# Shaping an antibody Fv against an Hha/YmoA family protein

An arginine, with its long stem and positive tip, sits where a target helix gives way to a short loop. The target is an Hha/YmoA family nucleoid-associated regulatory protein from the Klebsiella/Raoultella group. All structures and binding effects here are computed, not measured.

Target sequence: MREKAELPGRMELVRKLRRIHSKETLELVVAHMEEKLPSGQREVLRSAADHRRAELVTGQFFDRVPSYVWRYVR

Starting Fv: VH: EVQLVESGAEVKKPGSSVKVSCKASGGTFDDHAFSWVRQAPGQGLEWMGGILPEFDFANYAQKFQGRVTITADRSTSTVYMELSGLRSEDTAVYYCARGGDADFDSYFALWGRGTLVTVSS VL: QSVLTQPPSASGTPGQRVTISCSGSSSNIGSYDVYWYQQLPGTAPKLLIYRNNERPSGVPDRFSGSKSGTSASLAISGLRSEDEADYYCATADSPVNGTVFGGGTKLTVL

Computed backbone of the complex, before any changes:
Amino acid sequence: MREKAELPGRMELVRKLRRIHSKETLELVVAHMEEKLPSGQREVLRSAADHRRAELVTGQFFDRVPSYVWRYVR
Amino acid sequence: EVQLVESGAEVKKPGSSVKVSCKASGGTFDDHAFSWVRQAPGQGLEWMGGILPEFDFANYAQKFQGRVTITADRSTSTVYMELSGLRSEDTAVYYCARGGDADFDSYFALWGRGTLVTVSS
Amino acid sequence: QSVLTQPPSASGTPGQRVTISCSGSSSNIGSYDVYWYQQLPGTAPKLLIYRNNERPSGVPDRFSGSKSGTSASLAISGLRSEDEADYYCATADSPVNGTVFGGGTKLTVL
């Protein structure tokens, strides 16, 4: 399970990242945000980014990513 | 109506910098990518880079990396392009363009009128 | 040299059909949607075709776009004198991580 259900602000960040429709742009933006965020917030970003990777590879939005989906996310 | 209003024409000396502004009026700002595209006299269009204001994220064409800085002020709905180390070949019209809702795609539905920057001694 | 190759000029007479080609590679046209821009003399570019073959509101249906493999084409049927302009193709390019434009085609209406 790549996401932690109880990270504060995770789903708000997922919704913000839903504006990004390509994997290439997502990876660039996430890398940029990791450089700027305090270390305590990077876990939230990584969890939200993984959620978005799952949504992009499947072509659908989730409130919670199904466990089987994670096998398609690198 | 939604408009992009660019700052006025500038005459600059070689080696100096120029900062052109682009104010988006009559529409949302944070929901769009913004790009800078230049056109030297008698030449084609050249993408310089763009910005996603919501993420404070700019990406640049390799040719301009290190010389161009694109920034946004979300409180005034304004995008800026600063080009340093100016040379005569930087003489061009500089257009701002508003793109799609997030990605740096090539969808430029809205353009400014362009800002002429002339670099001469 | 432009990453996307267009003929530098094209011409036709009123009423004719003219096509403008745009040649790229798998890193751009082969992977991403193509856009076309019209630039009338002394004006800013204007979006003419988006997502390969779609027209924005206000663009007449005599303008059409297509894409096959690593090439794209703009067709203008029923050519009119007001179509005299420069035309640019554009698309994303993986190495650039942004937009690349064709070199432009100057269309003359005879």
């Amino acid at each position: 399970m790549r996401e932690k259900a109880e990270l504060p602000g995770r789903m708000e960040l997922v919704r913000k990242l839903r504006r990004i429709h390509s994997k290439e742009t997502l990876e660039l933006v996430v890398a940029h945000m990791e450089e700027k965020l305090p270390s305590g917030q990077r876990e939230v970003l990584r969890s939200a980014a993984d959620h978005r990777r799952a949504e992009l590879v499947t072509g659908q939005f989730f409130d919670r990513v199904p466990s089987y989906v994670w096998r398609y996310v690198r | 109506e939604v408009q992009l209003v660019e700052s006025g024409a500038e005459v600059k000396k070689p080696g100096s910098s120029v900062k052109v502004s682009c104010k988006a009026s009559g529409g949302t700002f944070d929901d769009h990518a913004f790009s800078w595209v230049r056109q030297a006299p008698g030449q084609g269009l050249e993408w310089m880079g763009g910005i996603l204001p919501e993420f404070d994220f700019a990406n640049y064409a390799q040719k301009f990396q290190g010389r161009v800085t694109i920034t946004a002020d979300r409180s005034t709905s304004t995008v800026y392009m600063e080009l340093s180390g100016l040379r005569s070949e930087d003489t061009a019209v500089y257009y701002c363009a508003r793109g799609g809702d997030a990605d740096f795609d090539s969808y430029f539905a809205l353009w400014g009128r362009g800002t002429l920057v002339t670099v001469s001694s | 040299q432009s990453v996307l190759t267009q003929p530098p000029s094209a011409s036709g007479t009123p009423g004719q059909r003219v096509t403008i080609s745009c040649s790229g590679s798998s890193s751009n046209i082969g992977s991403y949607d193509v856009y076309w821009y019209q630039q009338l003399p002394g004006t800013a570019p204007k979006l003419l075709i988006y997502r390969n073959n779609e027209r924005p509101s206000g663009v007449p249906d005599r303008f059409s776009g297509s894409k096959s493999g690593t090439s794209a084409s703009l067709a203008i049927s029923g050519l009119r004198s007001e179509d005299e302009a420069d035309y640019y193709c554009a698309t994303a390019d993986s190495p650039v991580n942004g937009t690349v434009f064709g070199g432009g085609t100057k269309l003359t209406v005879l």

Numbering is sequential along each chain, and binder residues are marked VH or VL. Initially, VH E54 forms a salt bridge with that arginine, target R19. VH F55 and F57 lie against nearby helices, while CDR-H3 meets the target's I20–S22 loop. Each round is compared with the reference, the best design so far.

## Round 1

VH L52I + VH F57K alters CDR-H2, where the leucine grazes target T25 and V29 and the phenylalanine rests on target L28, V29 and H32. Applied to this binder, the pair is predicted to be detrimental to binding and is dropped. No reliable pose emerges, perhaps because lysine suits that largely nonpolar patch poorly.

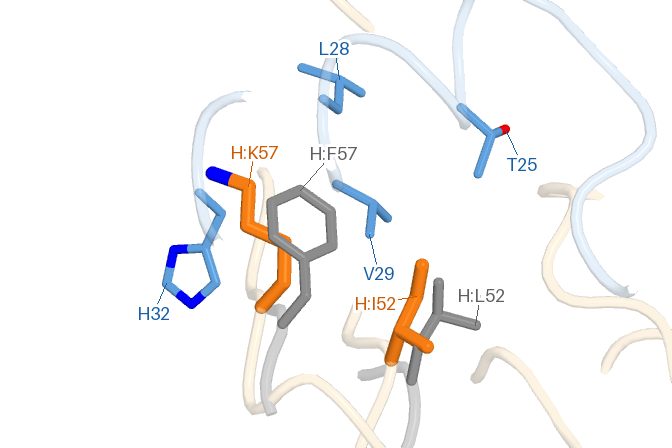
VH L52I + VH F57K, with old side chains gray, new ones orange, and target T25, L28, V29 and H32 blue. The close-ups each come from a single predicted structure, whose polar contacts are dashed; the description keeps to bonds found in a majority of the models.

## Round 2

VH F57 covers target L28, V29 and H32, and VL Y32 hydrogen-bonds to target E24. Introduce VH F57Y + VL Y32D and predicted binding hardly shifts, so the reference stands. The new tyrosine keeps the ring's contacts, suggesting that either aromatic fits, while the aspartate finds no lasting partner.

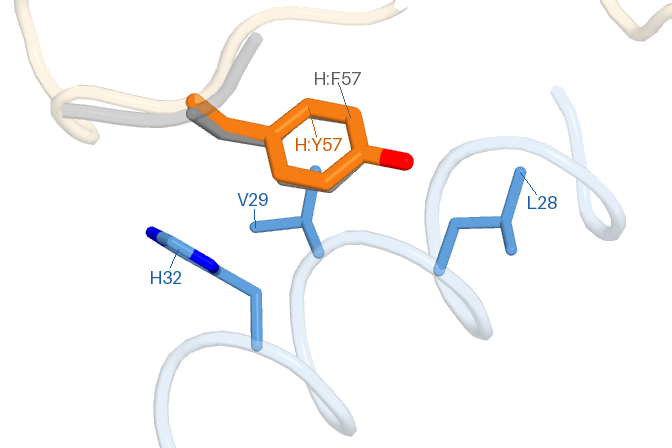
VH F57Y beside target L28, V29 and H32.

## Round 3

Neither VH H32 in CDR-H1 nor VL D33 in CDR-L1 consistently touches the target. Should the binder carry VH H32Y + VL D33N, its affinity is expected to hold steady, and the reference stays. Both replacements also lack persistent contacts, which probably explains this, although VH D105 now approaches the like-charged target E24.

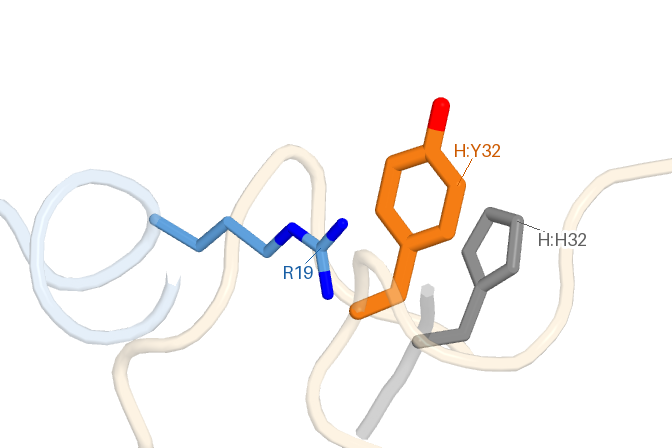
VH H32Y with target R19.

## Round 4

VH D103K + VL S94D replaces an aspartate that touches target I20 and H21 and hydrogen-bonds to the H21 and S22 backbone, and a serine that brushes target E24. The pair is predicted to harm binding and is discarded. The pose becomes uncertain, plausibly because lysine cannot accept hydrogen bonds from backbone amides.

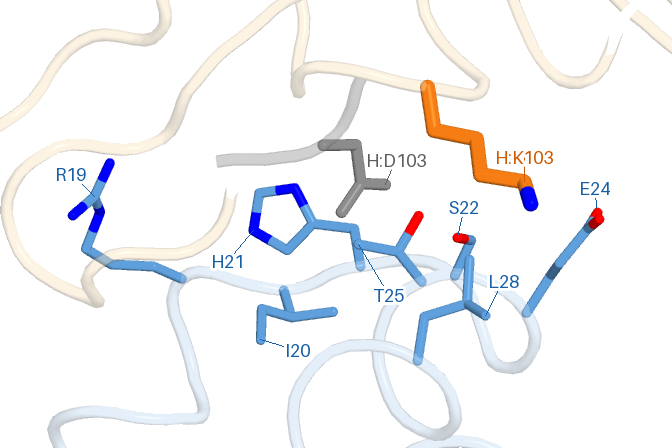
VH D103K, laid onto the reference pose, near target I20, H21 and S22.

## Round 5

VH E54 touches target K16 and pairs with R19, while VH D103 holds the target loop. Introduce VH E54L + VH D103N and what you get is a predicted improvement, and a new reference. Leucine lies against target K16 and R19, and asparagine keeps the backbone hydrogen bonds. Nonpolar contact with those long stems may outweigh an exposed salt bridge, though neither change is tested alone.

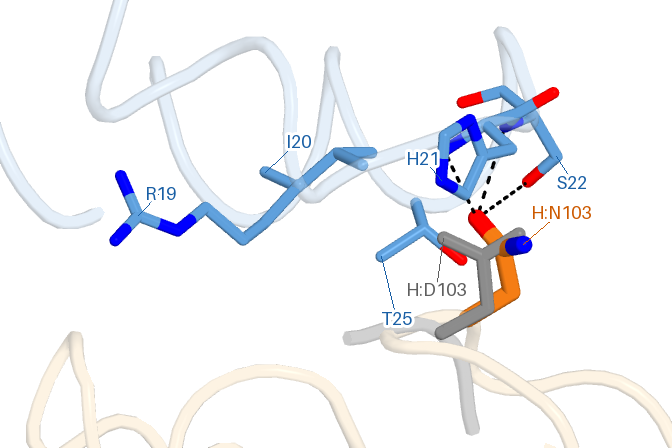
VH D103N with target I20, H21 and S22.

## Round 6

VH F55 nestles among target K16, L17, I20 and V29, and VH A102 touches target R19. Should the binder carry VH F55W + VH A102L, its modelled affinity falls sharply, so neither is kept. No dependable pose results; the larger side chains may crowd the interface.

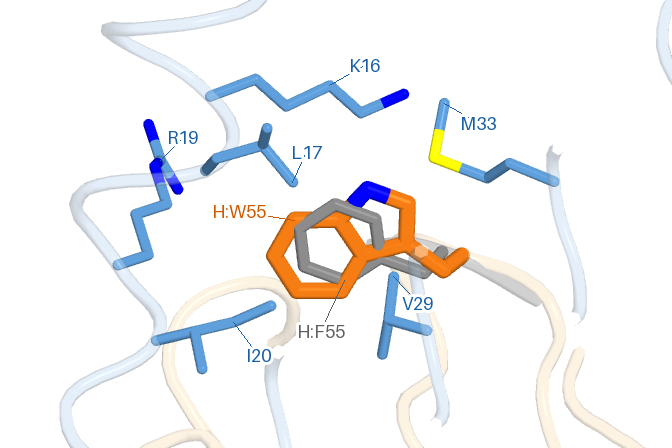
VH F55W among target K16, L17, I20 and V29.

## Round 7

VH D56S + VH D101Y replaces aspartates that respectively skim target H32 and rest on target H21. The combination is predicted to weaken binding and is set aside. Serine makes a backbone hydrogen bond with target H32, while tyrosine meets target R19 instead of H21. Leaving that histidine may contribute to the loss.

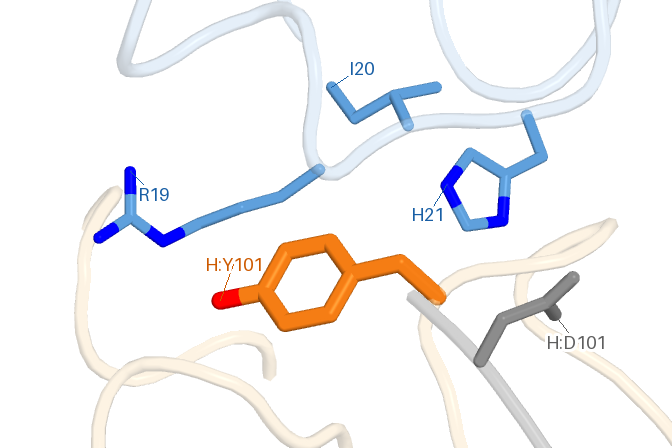
VH D101Y with target R19, I20 and H21.

## Round 8

VH L54 lies along target K16 and R19, and VH N103 bonds to the target loop. Introduce VH L54R + VH N103E and computed binding declines steeply, leaving the reference unchanged. The binder cannot be placed reliably. Arginine probably repels its positive neighbours, and glutamate may be too long for the loop.

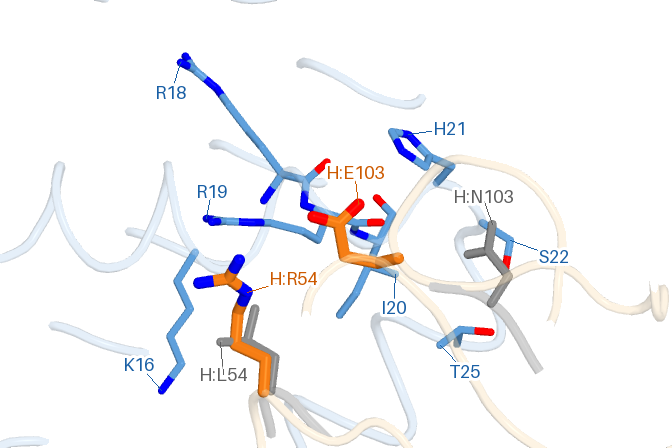
VH L54R + VH N103E, laid onto the reference pose, with target K16, R19, H21 and S22.

## Round 9

VH D30 grazes target R19, and VH F104 makes a backbone hydrogen bond with target T25. Should the binder carry VH D30Y + VH F104R, its affinity is expected to fall, so both are dropped. Tyrosine only brushes target K16, and arginine target E24 and T25. VH A102 loses target R19 and VH N103 loses its loop hydrogen bonds, suggesting that CDR-H3 shifts.

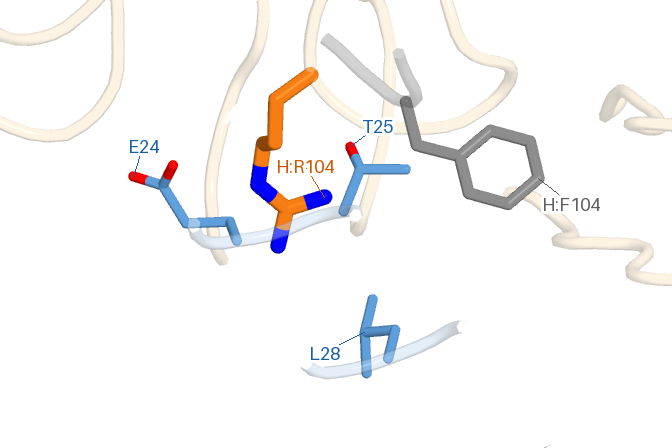
VH F104R with target E24, T25 and L28.

## Round 10

VH F55P + VL Y32I replaces one ring seated among target K16, L17, I20 and V29 and another resting on target E24. The pair is predicted to be severely detrimental and is rejected. No trustworthy pose remains. Proline probably underfills the hydrophobic patch and may distort CDR-H2.

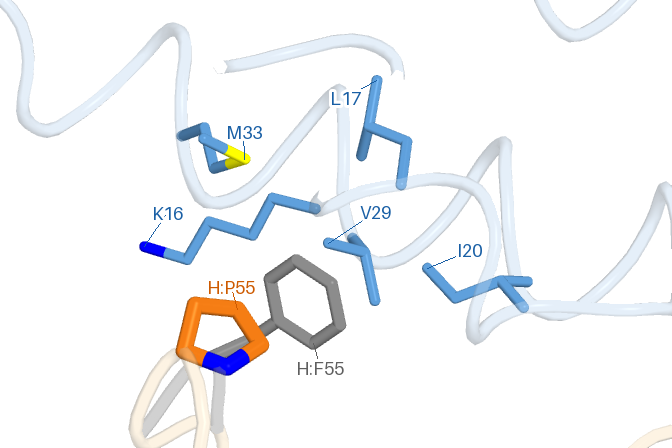
VH F55P, laid onto the reference pose, with target K16, L17, I20 and V29.

## Round 11

VH L52 skims target T25 and V29, and VH D101 leans on target H21. Introduce VH L52R + VH D101V and what you get is a large predicted decline, so the reference holds. With the pose unresolved, contacts offer no explanation, though a bulky charge beside target V29 could be costly.

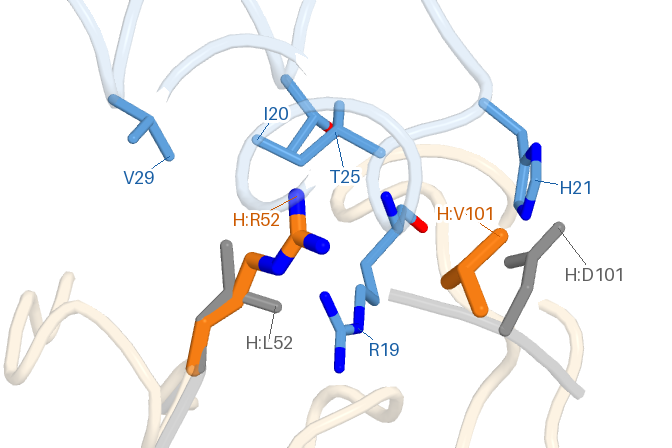
VH L52R + VH D101V, laid onto the reference pose, with target H21, T25 and V29.

## Round 12

VH F57 covers target L28 and H32, and VH N103 bonds to the target loop. Should the binder carry VH F57A + VH N103D, its computed affinity drops greatly, and the pair is discarded. Alanine reaches only target H32, and aspartate touches target H21 without the hydrogen bonds, although VH D56 gains a backbone bond to target K36. Removing the ring may let the binder slip.

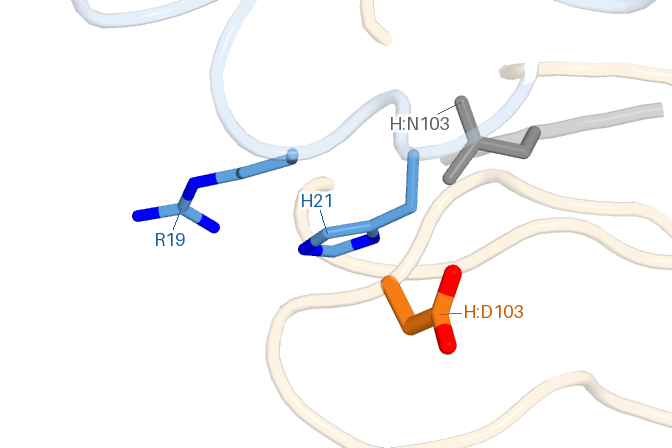
VH N103D with target R19 and H21, the reference binder laid onto the new pose.

## Round 13

VH D30L + VH F55Y alters a glancing contact with target R19 and the ring among target K16, L17, I20 and V29. These changes are predicted to damage binding badly and are not kept. The pose is uncertain, possibly because tyrosine pushes a hydroxyl into a snug, nonpolar space.

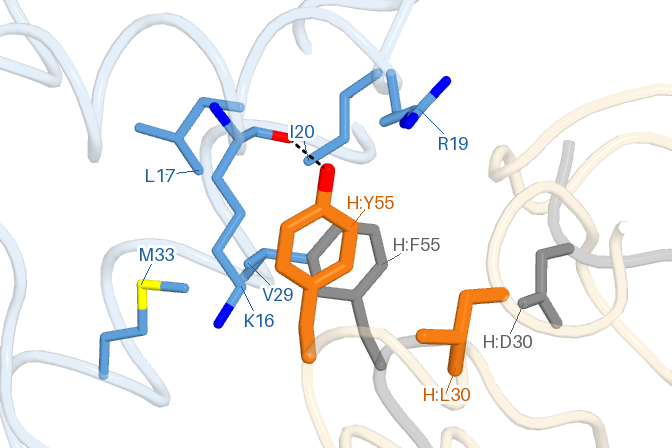
VH D30L + VH F55Y with target L17, R19, I20 and V29.

## Round 14

VH D101 rests on target H21, and VL Y32 on target E24. Introduce VH D101N + VL Y32F and predicted binding improves, making this the reference. Both replacements keep the same partners, so contacts do not explain the gain. Shedding a charge and a hydroxyl may lower the cost of displacing water.

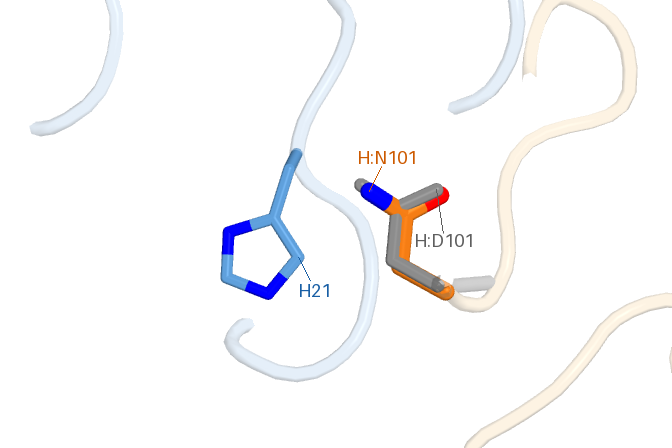
VH D101N beside target H21.

## Round 15

VH N103 bonds to the backbone of target H21 and S22, while VL P56 in CDR-L2 makes no lasting contact. Should the binder carry VH N103D + VL P56A, its affinity is expected to rise, and both are kept. Aspartate preserves those bonds and also touches target I20, alanine stays out of contact, and VH F55 gains a backbone hydrogen bond with target H32. Aspartate may fare better than in round 12 because VH F57 is intact and VH 101 is now neutral, but the VL change could also contribute.

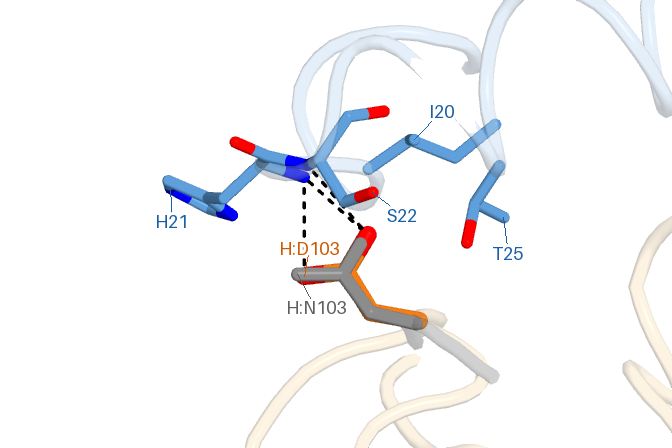
VH N103D with target I20, H21, S22 and T25.

## What the target wants

The best design comes from round 15 and is predicted to bind far better than the start. It carries VH E54L + VH D101N + VL Y32F + VL P56A, with VH D103 restored.

Final Fv: VH: EVQLVESGAEVKKPGSSVKVSCKASGGTFDDHAFSWVRQAPGQGLEWMGGILPLFDFANYAQKFQGRVTITADRSTSTVYMELSGLRSEDTAVYYCARGGNADFDSYFALWGRGTLVTVSS VL: QSVLTQPPSASGTPGQRVTISCSGSSSNIGSFDVYWYQQLPGTAPKLLIYRNNERASGVPDRFSGSKSGTSASLAISGLRSEDEADYYCATADSPVNGTVFGGGTKLTVL

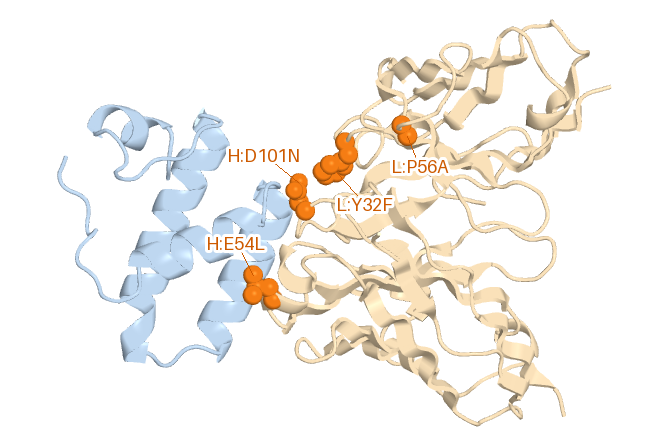
The final complex, with the target pale blue, the binder pale orange, and side chains that differ from the start as orange spheres.

Because changes come in pairs, preferences at single positions remain inferences. The predictions favor a nonpolar face on CDR-H2: phenylalanine at VH 55 against target L17, I20, V29 and M33, an aromatic at VH 57 over target L28 and H32, and leucine at VH 54 along target K16 and R19. Salt bridges flank this face, from VH D31 to target R19 and from VH D56 to target K36.

At the target loop, the predictions favor a short hydrogen-bond acceptor at VH 103, either aspartate or asparagine. The best design pairs this with asparagine at VH 101 beside target H21, a small residue at VH 102, and phenylalanine at both VH 104 and VL 32. The predictions disfavor positive charges at VH 52, 54, 57, 103 or 104, longer side chains at VH 103, and enlarging, hydroxylating or removing the ring at VH 55.